Redesigning a helical minibinder against hydroxypyruvate/pyruvate aldolase

An arginine on a loop near the N terminus of hydroxypyruvate/pyruvate aldolase marks this site. Just after it comes a helix presenting glutamine, leucine and alanine, and nearby lie a second arginine and several exposed backbone groups. The binder is a 63-residue helical miniprotein. All structures and outcomes here come from computation, and none from experiment.

Target sequence: MPAPRNLFKQRLLAGETQLGLWMSLASPVAAEALSLLDFDWLLFDTEHAPVEIAQLQALLQAAAAGTPHCAARPAWNDKVLIKRILDVGAQTLLVPFVQTAEEAAAAVAATRYPPDGIRGVAGGTRASRYGTEPDYLTTANREICTIVQIETRAALDQIEAICAVDGVDGIFIGPSDLSASLGHLGNPSAPQVQEQLRLAADRVIACGKSPGILATTAADAKRYREMGYLFIACGVDLGLLSGAARGLLAEMGKA

Starting binder: MSEERKKIREELFEIVEDLYDVEAALRKAAKKAEDETKKKIFEAAREVYRAIIALRDIAHNLQ

Predicted starting complex, target first:
């Protein structure tokens, strides 16, 4: 049996729009519950959420109850972090803080078995269903989706060079980090930031790749879709939970 | 699985491998092109990729 098909990658490379959710709660209950909803993808964050590799495996196991594709963000563009995330069964990586084509190529190489890359080989992990998928090692490389994040003005200037790297499937633009880098800390709604987000999407598409973004409101998600962003996280699990709780307090007269 | 279904599945996978090579060649050509020509070649590559997906689905259902 081959590696599991990466339906997120298929839709991404076909140019289809996909709606996701950012997962910061580090809770298997939340992962299972939200996986039963009609999101196309869930991102399990290990960069800015308190998630170690054993916890990530538990989150992926819980989310397997549902249909969304499960992706993960490593804490850094690091070959050891990348192989460990892949071995626990994530097939899509969102690699943070990529500044250059060389860094993007290193990320891609870290996801692929030799001779196409440098990923360390192990046949008895969750990724191969503990050796029950005998063709995993020969089929895995094509099912891995590699997304790189552009978070700074310097990386923004490198979009075309990064997009030209074979094996970079998508470019993720973080509005908060970009706005800070452009001198608009905490204000991604600033007209200059929004124009750069629109131009970045156009440039990624012109290179034959798929742009992605995080939105914190439905209105922002709709606007980014109109700009041409193809994979959009339309919220954060912690933000939805705390927002609903604050709304309840306001209704009860405590806000 | 019948021997006939196994032969068809193997033939489809061989075609898929050829189409991956075509898709890669189109992307390489697009990188050398400019403006509207670049865009059109990338769109042609995307159409080849959609055909790859369709053939893989057919071959999967023959298992």
């Amino acid at each position: 049996m081959p590696a599991p098909r990466n339906l997120f990658k298929q839709r991404l490379l076909a140019g289809e729009t996909q709606l996701g959710l950012w997962m910061s709660l580090a809770s298997p209950v939340a992962a299972e519950a939200l996986s039963l909803l009609d999101f196309d993808w869930l991102l399990f964050d290990t960069e800015h959420a308190p998630v170690e590799i054993a916890q990530l495996q538990a989150l992926l196991q819980a989310a397997a109850a549902g249909t969304p594709h499960c992706a993960a963000r490593p804490a850094w563009n690091d070959k050891v972090l990348i192989k460990r995330i892949l071995d626990v069964g994530a097939q899509t990586l969102l690699v943070p803080f990529v500044q250059t084509a060389e860094e993007a190529a290193a990320a891609v190489a870290a996801t692929r078995y030799p001779p196409d890359g440098i990923r360390g080989v192990a046949g008895g992990t969750r990724a191969s269903r503990y050796g029950t998928e005998p063709d995993y090692l020969t089929t895995a490389n094509r099912e891995i989706c590699t997304i790189v994040q552009i978070e700074t003005r310097a990386a923004l200037d490198q979009i075309e060079a990064i997009c030209a790297v074979d094996g970079v499937d998508g470019i993720f633009i973080g509005p908060s980090d970009l706005s800070a880098s452009l001198g608009h800390l905490g204000n991604p709604s600033a007209p200059q930031v929004q124009e750069q987000l629109r131009l970045a999407a156009d440039r990624v598409i012109a290179c034959g790749k798929s742009p992605g973004i995080l939105a914190t409101t439905a209105a922002d998600a709709k606007r980014y879709r109109e700009m041409g962003y193809l994979f959009i996280a339309c919220g954060v699990d912690l933000g939805l939970l705390s927002g609903a709780a604050r709304g309840l307090l306001a209704e009860m007269g405590k806000a | 699985m019948s021997e006939e279904r196994k032969k068809i599945r193997e033939e489809l996978f061989e075609i898929v491998e050829d189409l991956y090579d075509v898709e890669a060649a189109l992307r390489k050509a697009a990188k050398k092109a400019e403006d509207e020509t670049k865009k059109k070649i990338f769109e042609a590559a995307r159409e080849v990729y959609r055909a790859i997906i369709a053939l893989r689905d057919i071959a999967h259902n023959l298992q």

Initially, the binder's first helix reaches the target's Arg142, Ala164, Asp166 and Gly208. Its second helix lies along the target's Gln10, Leu13 and Ala14, with Cys207 at one end and Arg5 at the other. Every change is made to the binder, and each step is compared with the best design so far.

The first step, Tyr49→Met on the second helix, comes out far ahead in the prediction. Tyrosine packed against the target's Gln10 and Leu13; methionine also reaches Ala14. The binder's Arg46 loses a hydrogen bond to the target's Leu13 backbone, but its neighbours gain: Tyr20 hydrogen-bonds to the target's Gln10, while Ile53 packs against the target's Arg11 and bonds through its backbone to Arg5. A flexible, unbranched side chain probably lets the helices settle better than a rigid ring does. Met49 is carried forward.

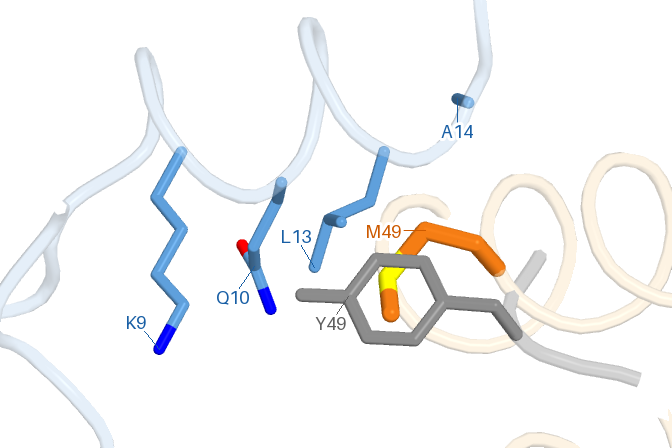
Tyr49→Met beside the target's Gln10, Leu13 and Ala14, with the old side chain gray, the new one orange and target residues blue. These views use one predicted model apiece and draw its polar contacts as dashes; the discussion ignores those that don't recur across predictions.

Glu17→Tyr with Phe42→Thr falls far behind in the prediction. Glu17 formed a salt bridge with the target's Arg142, and Phe42 covered its Cys207 and Gly208. The variant cannot be placed reliably on the target, so its contacts are unknown and neither change can be singled out.

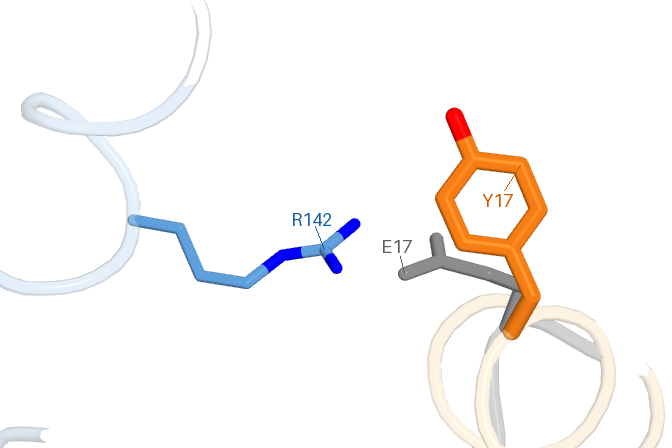
Glu17→Tyr near the target's Arg142, with the variant laid onto the earlier design's pose.

Glu17→Gln alone leaves the prediction about level. The salt bridge to the target's Arg142 dwindles to a glancing contact, which suggests that this charge pair contributes little here. Glu17 stays.

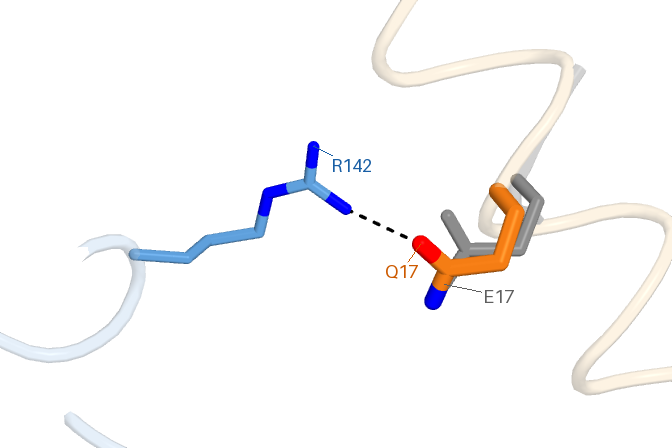
Glu17→Gln beside the target's Arg142.

With Ile53→Phe, the design comes out behind. The ring keeps contact with the target's Gln10 and reaches Leu13, but gives up Arg11 and the backbone bond to Arg5. The binder's Tyr20 and Met49 both lose their hold on that glutamine, so the extra bulk seems to unsettle the neighbours.

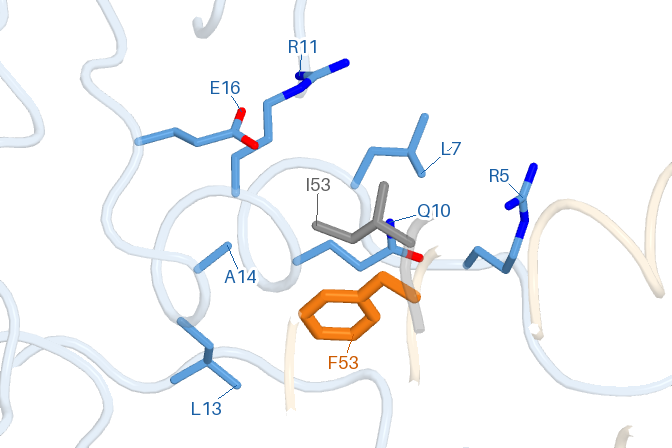
Ile53→Phe among the target's Arg5, Gln10, Arg11 and Leu13.

Tyr20→Asp together with Arg56→Trp also ends up behind in the prediction. Asp20 finds a salt bridge to the target's Arg5 but forfeits tyrosine's contacts with Gln10 and Arg142. Trp56 rests on the target's Arg5, without arginine's Gln10 packing or Glu143 salt bridge. The binder's Ile53 and Asp57 lose their bonds to that same arginine, so the new charge pair apparently cannot cover the combined losses.

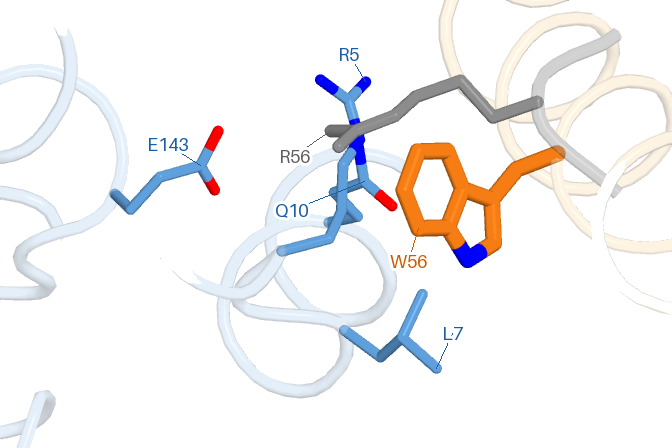
Arg56→Trp with the target's Arg5, Gln10 and Glu143.

Arg46→Glu and Arg50→Ile put the design far behind, with no trustworthy binding position. Both arginines met the target's Ala14, Arg46 by packing and Arg50 by a hydrogen bond to its backbone. Carbonyls at the end of a helix generally welcome positive donors, and these changes supply none.

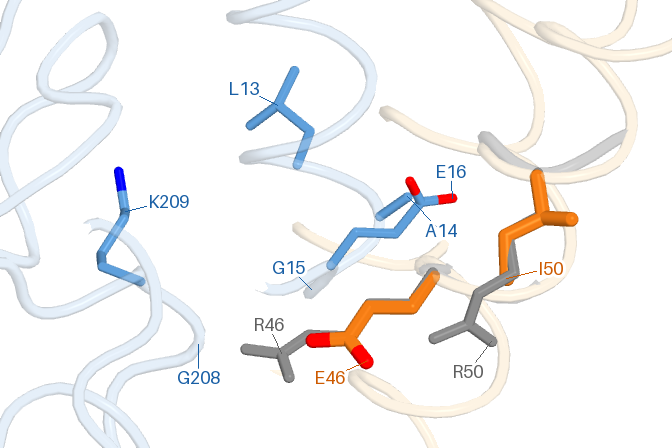
Arg46→Glu and Arg50→Ile near the target's Ala14 and Gly15, with the variant laid onto the earlier design's pose.

Next, Met49→Ser comes out behind. Serine hydrogen-bonds to the target's Leu13 backbone and still touches Leu13 and Ala14, but no longer reaches Gln10. It is probably too short to fill the space that methionine occupies.

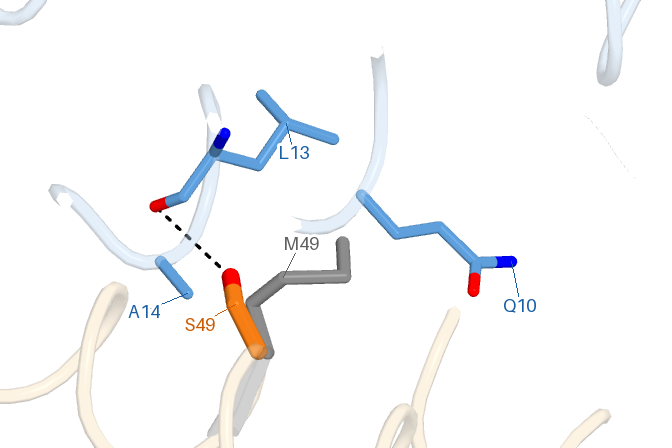
Met49→Ser against the target's Gln10, Leu13 and Ala14.

Phe42→Tyr with Arg56→Asp comes out ahead in the prediction. Tyrosine keeps the packing on the target's Cys207 and Gly208 and adds a hydrogen bond to the Cys207 backbone. Arg56 paired with the target's Glu143 but sat close to the equally positive Arg5. Aspartate gives up the former, turns the latter into a salt bridge, and hydrogen-bonds to the target's Gln10. Both changes make chemical sense, though their shares cannot be separated, and both join the best design so far.

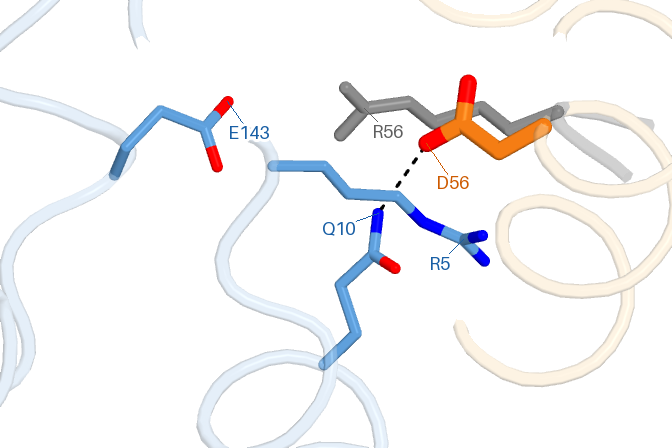
Arg56→Asp with the target's Arg5, Gln10 and Glu143.

The prediction hardly moves for Lys31→Ile with Arg46→Gln. Isoleucine loses lysine's bonds to the target's Ala164 backbone and Asp166, while glutamine packs on Ala14 much as arginine did. Neither positive charge looks essential, but the changes are not kept.

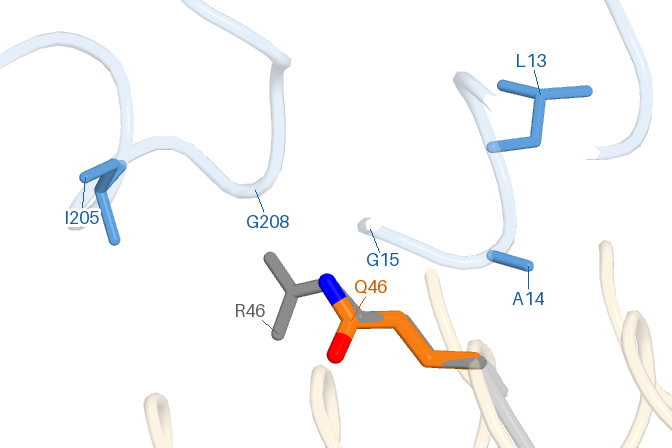
Arg46→Gln near the target's Leu13, Ala14 and Gly15.

Lys31→Arg combined with Met49→Tyr lands far behind. Arg31 keeps the salt bridge to the target's Asp166, though it only packs on Ala164. Tyr49 touches the same three target residues as methionine, yet the contacts that the binder's Tyr20 and Ile53 gained in the first step vanish. This points to position 49 acting through its neighbours.

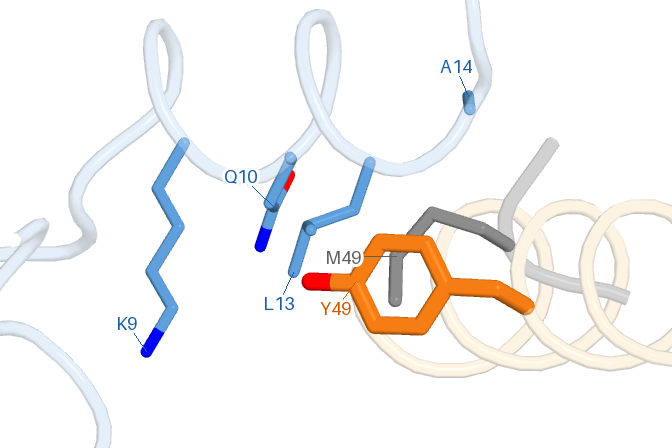
Met49→Tyr beside the target's Gln10, Leu13 and Ala14.

Ile53→Phe, now in the presence of Tyr42 and Asp56, comes out far behind. This time the ring packs on the target's Leu7, Gln10 and Arg11, but the backbone bond to Arg5 goes again. The binder also loses Tyr20's bond to the target's Gln10 and Asp57's salt bridge to Arg5. Bulk here again appears to disrupt the polar network.

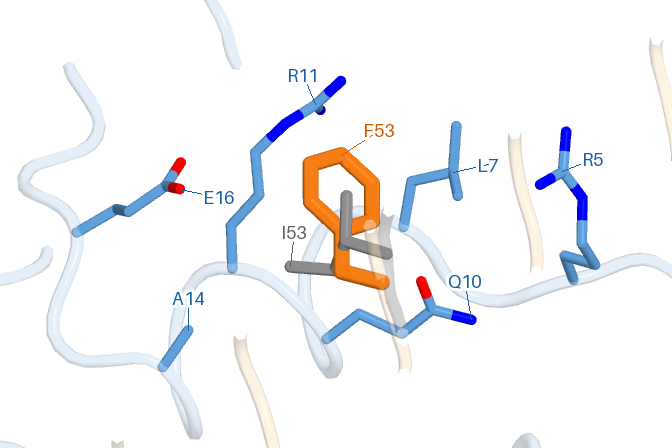
Ile53→Phe among the target's Arg5, Leu7, Gln10 and Arg11.

Tyr42→Phe with Met49→Tyr restores two starting residues and drops far behind in the prediction. Phe42 cannot hydrogen-bond to the target's Cys207, and Tyr49 misses Ala14. The binder's Arg46 regains its bond to the target's Leu13, but Tyr20 and Ile53 suffer the same losses as before, a recurring pattern with Tyr49.

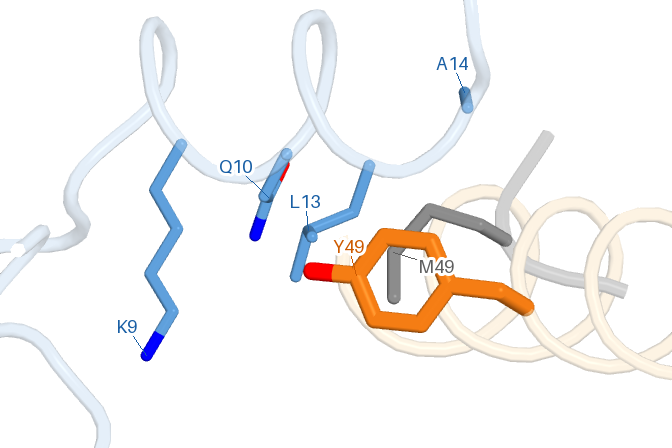
Met49→Tyr with the target's Lys9, Gln10, Leu13 and Ala14.

For Ile53→Glu with Asp56→Arg, the design again comes out far behind. Glu53 loses isoleucine's contacts and sits near the target's negative Glu16. Arg56 recovers the target's Glu143 and still bonds to Gln10, but faces Arg5 once more. Two like-charge pairings plausibly contribute, as does the loss of Gln10 contact by the binder's Tyr20 and Met49.

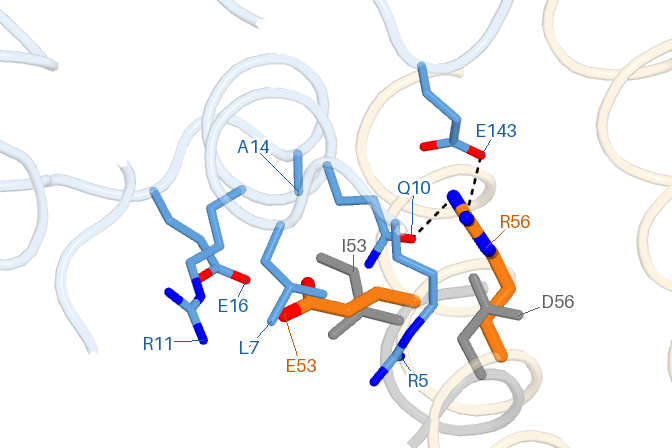
Ile53→Glu and Asp56→Arg near the target's Arg5, Gln10, Glu16 and Glu143.

Tyr20→Leu and Asp57→Phe leave the design far behind in the prediction. Leucine cannot hydrogen-bond to the target's Gln10 and only grazes Arg5 and Arg142. Phe57 trades a salt bridge to the target's Arg5 for no lasting contact. Hydrogen bonds from the binder's Ile53 and Asp56 go too, suggesting that these polar contacts support one another.

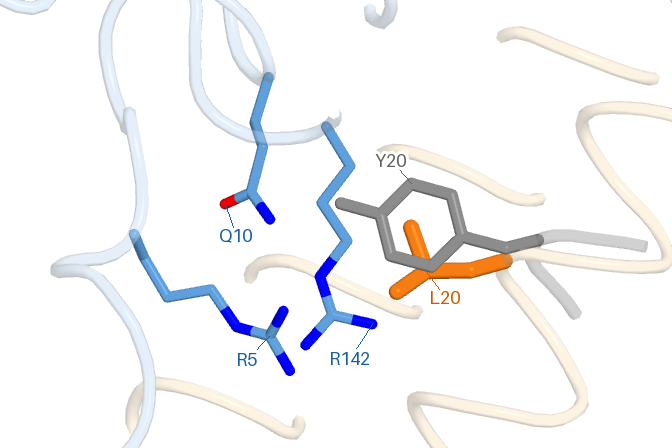
Tyr20→Leu near the target's Arg5, Gln10 and Arg142.

Ile52→Leu comes out roughly even. Leucine packs on the target's Gln10, which isoleucine only brushed, but the added contact brings no clear predicted benefit. Ile52 stays.

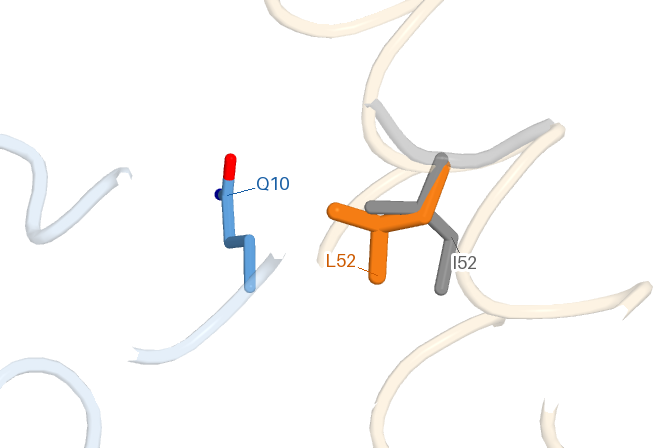
Ile52→Leu beside the target's Gln10.

Glu17→Gln with Arg46→Leu falls far behind. Gln17 swaps the salt bridge to the target's Arg142 for a hydrogen bond, and Leu46 still packs on Ala14. Farther along the binder, Ile53 loses the target's Arg5 and Arg11, and Asp56 stops packing on Arg5. Since Gln17 was tolerated in an earlier design, leucine is the likelier cause, although the local contacts do not explain why.

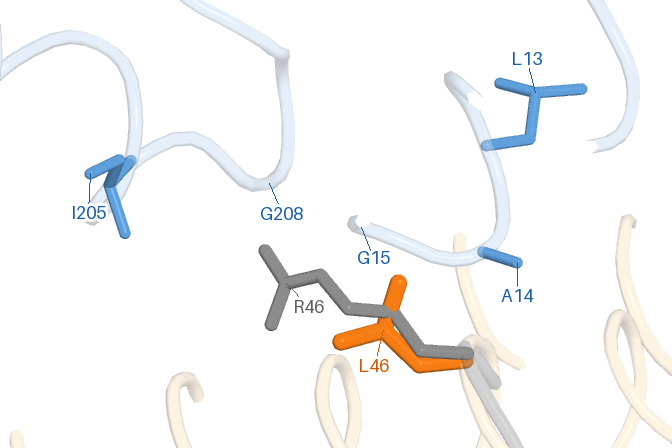
Arg46→Leu near the target's Leu13, Ala14 and Gly15.

Arg46→Glu with Arg50→Gln comes out far behind in the prediction, and the binder cannot be placed with confidence. The arginines' contacts with the target's Ala14 are again at stake. Both variants with Glu46 also lack Arg50, so either the new negative charge or the missing arginine could be responsible.

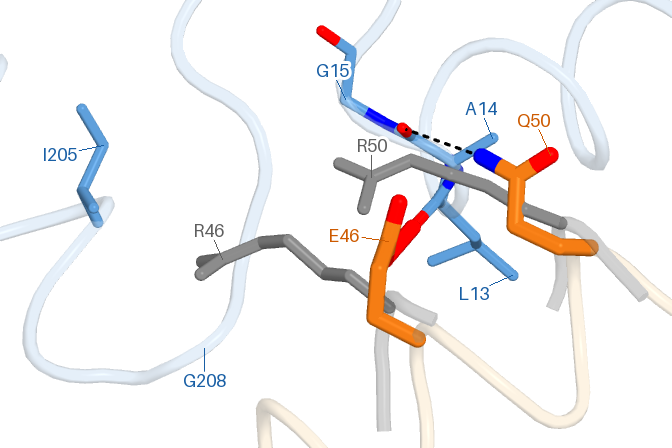
Arg46→Glu and Arg50→Gln near the target's Leu13, Ala14 and Gly15, with the variant laid onto the earlier design's pose.

The best design overall carries Phe42→Tyr, Tyr49→Met and Arg56→Asp. It comes out far ahead of the start in the prediction, with a confidently modelled interface.

Final binder: MSEERKKIREELFEIVEDLYDVEAALRKAAKKAEDETKKKIYEAAREVMRAIIALDDIAHNLQ

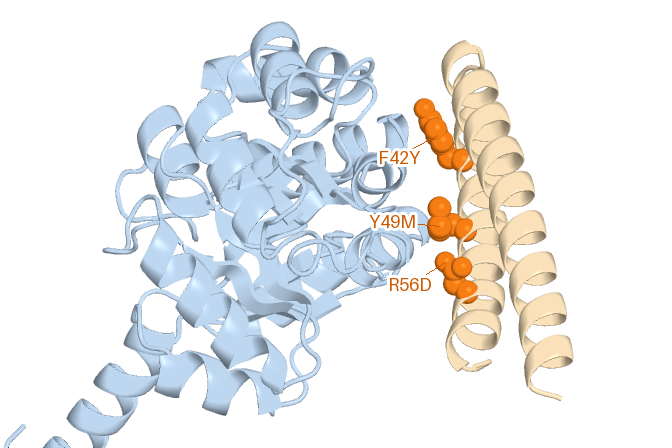
The final complex, with the target pale blue, the binder pale orange and side chains that differ from the start as orange spheres.

For this target, the predictions favor a snug fit along its Gln10, Leu13 and Ala14: flexible methionine at binder position 49, rather than tyrosine or serine, and compact isoleucine at 53, rather than phenylalanine. Around that core, the favored design has Tyr20 bonding to the target's Gln10, aspartates at 56 and 57 facing its Arg5, and Tyr42 and Arg50 donating to its Cys207 and Ala14 backbones. Support for these polar positions comes only from paired changes. Binder position 46 seems to suit arginine or glutamine, while 17, 31 and 52 allow some freedom. The predictions argue against placing like charges near the target's Arg5 or Glu16, replacing both binder arginines at 46 and 50, and adding bulk that disturbs the bonds to the target's Arg5 and Gln10.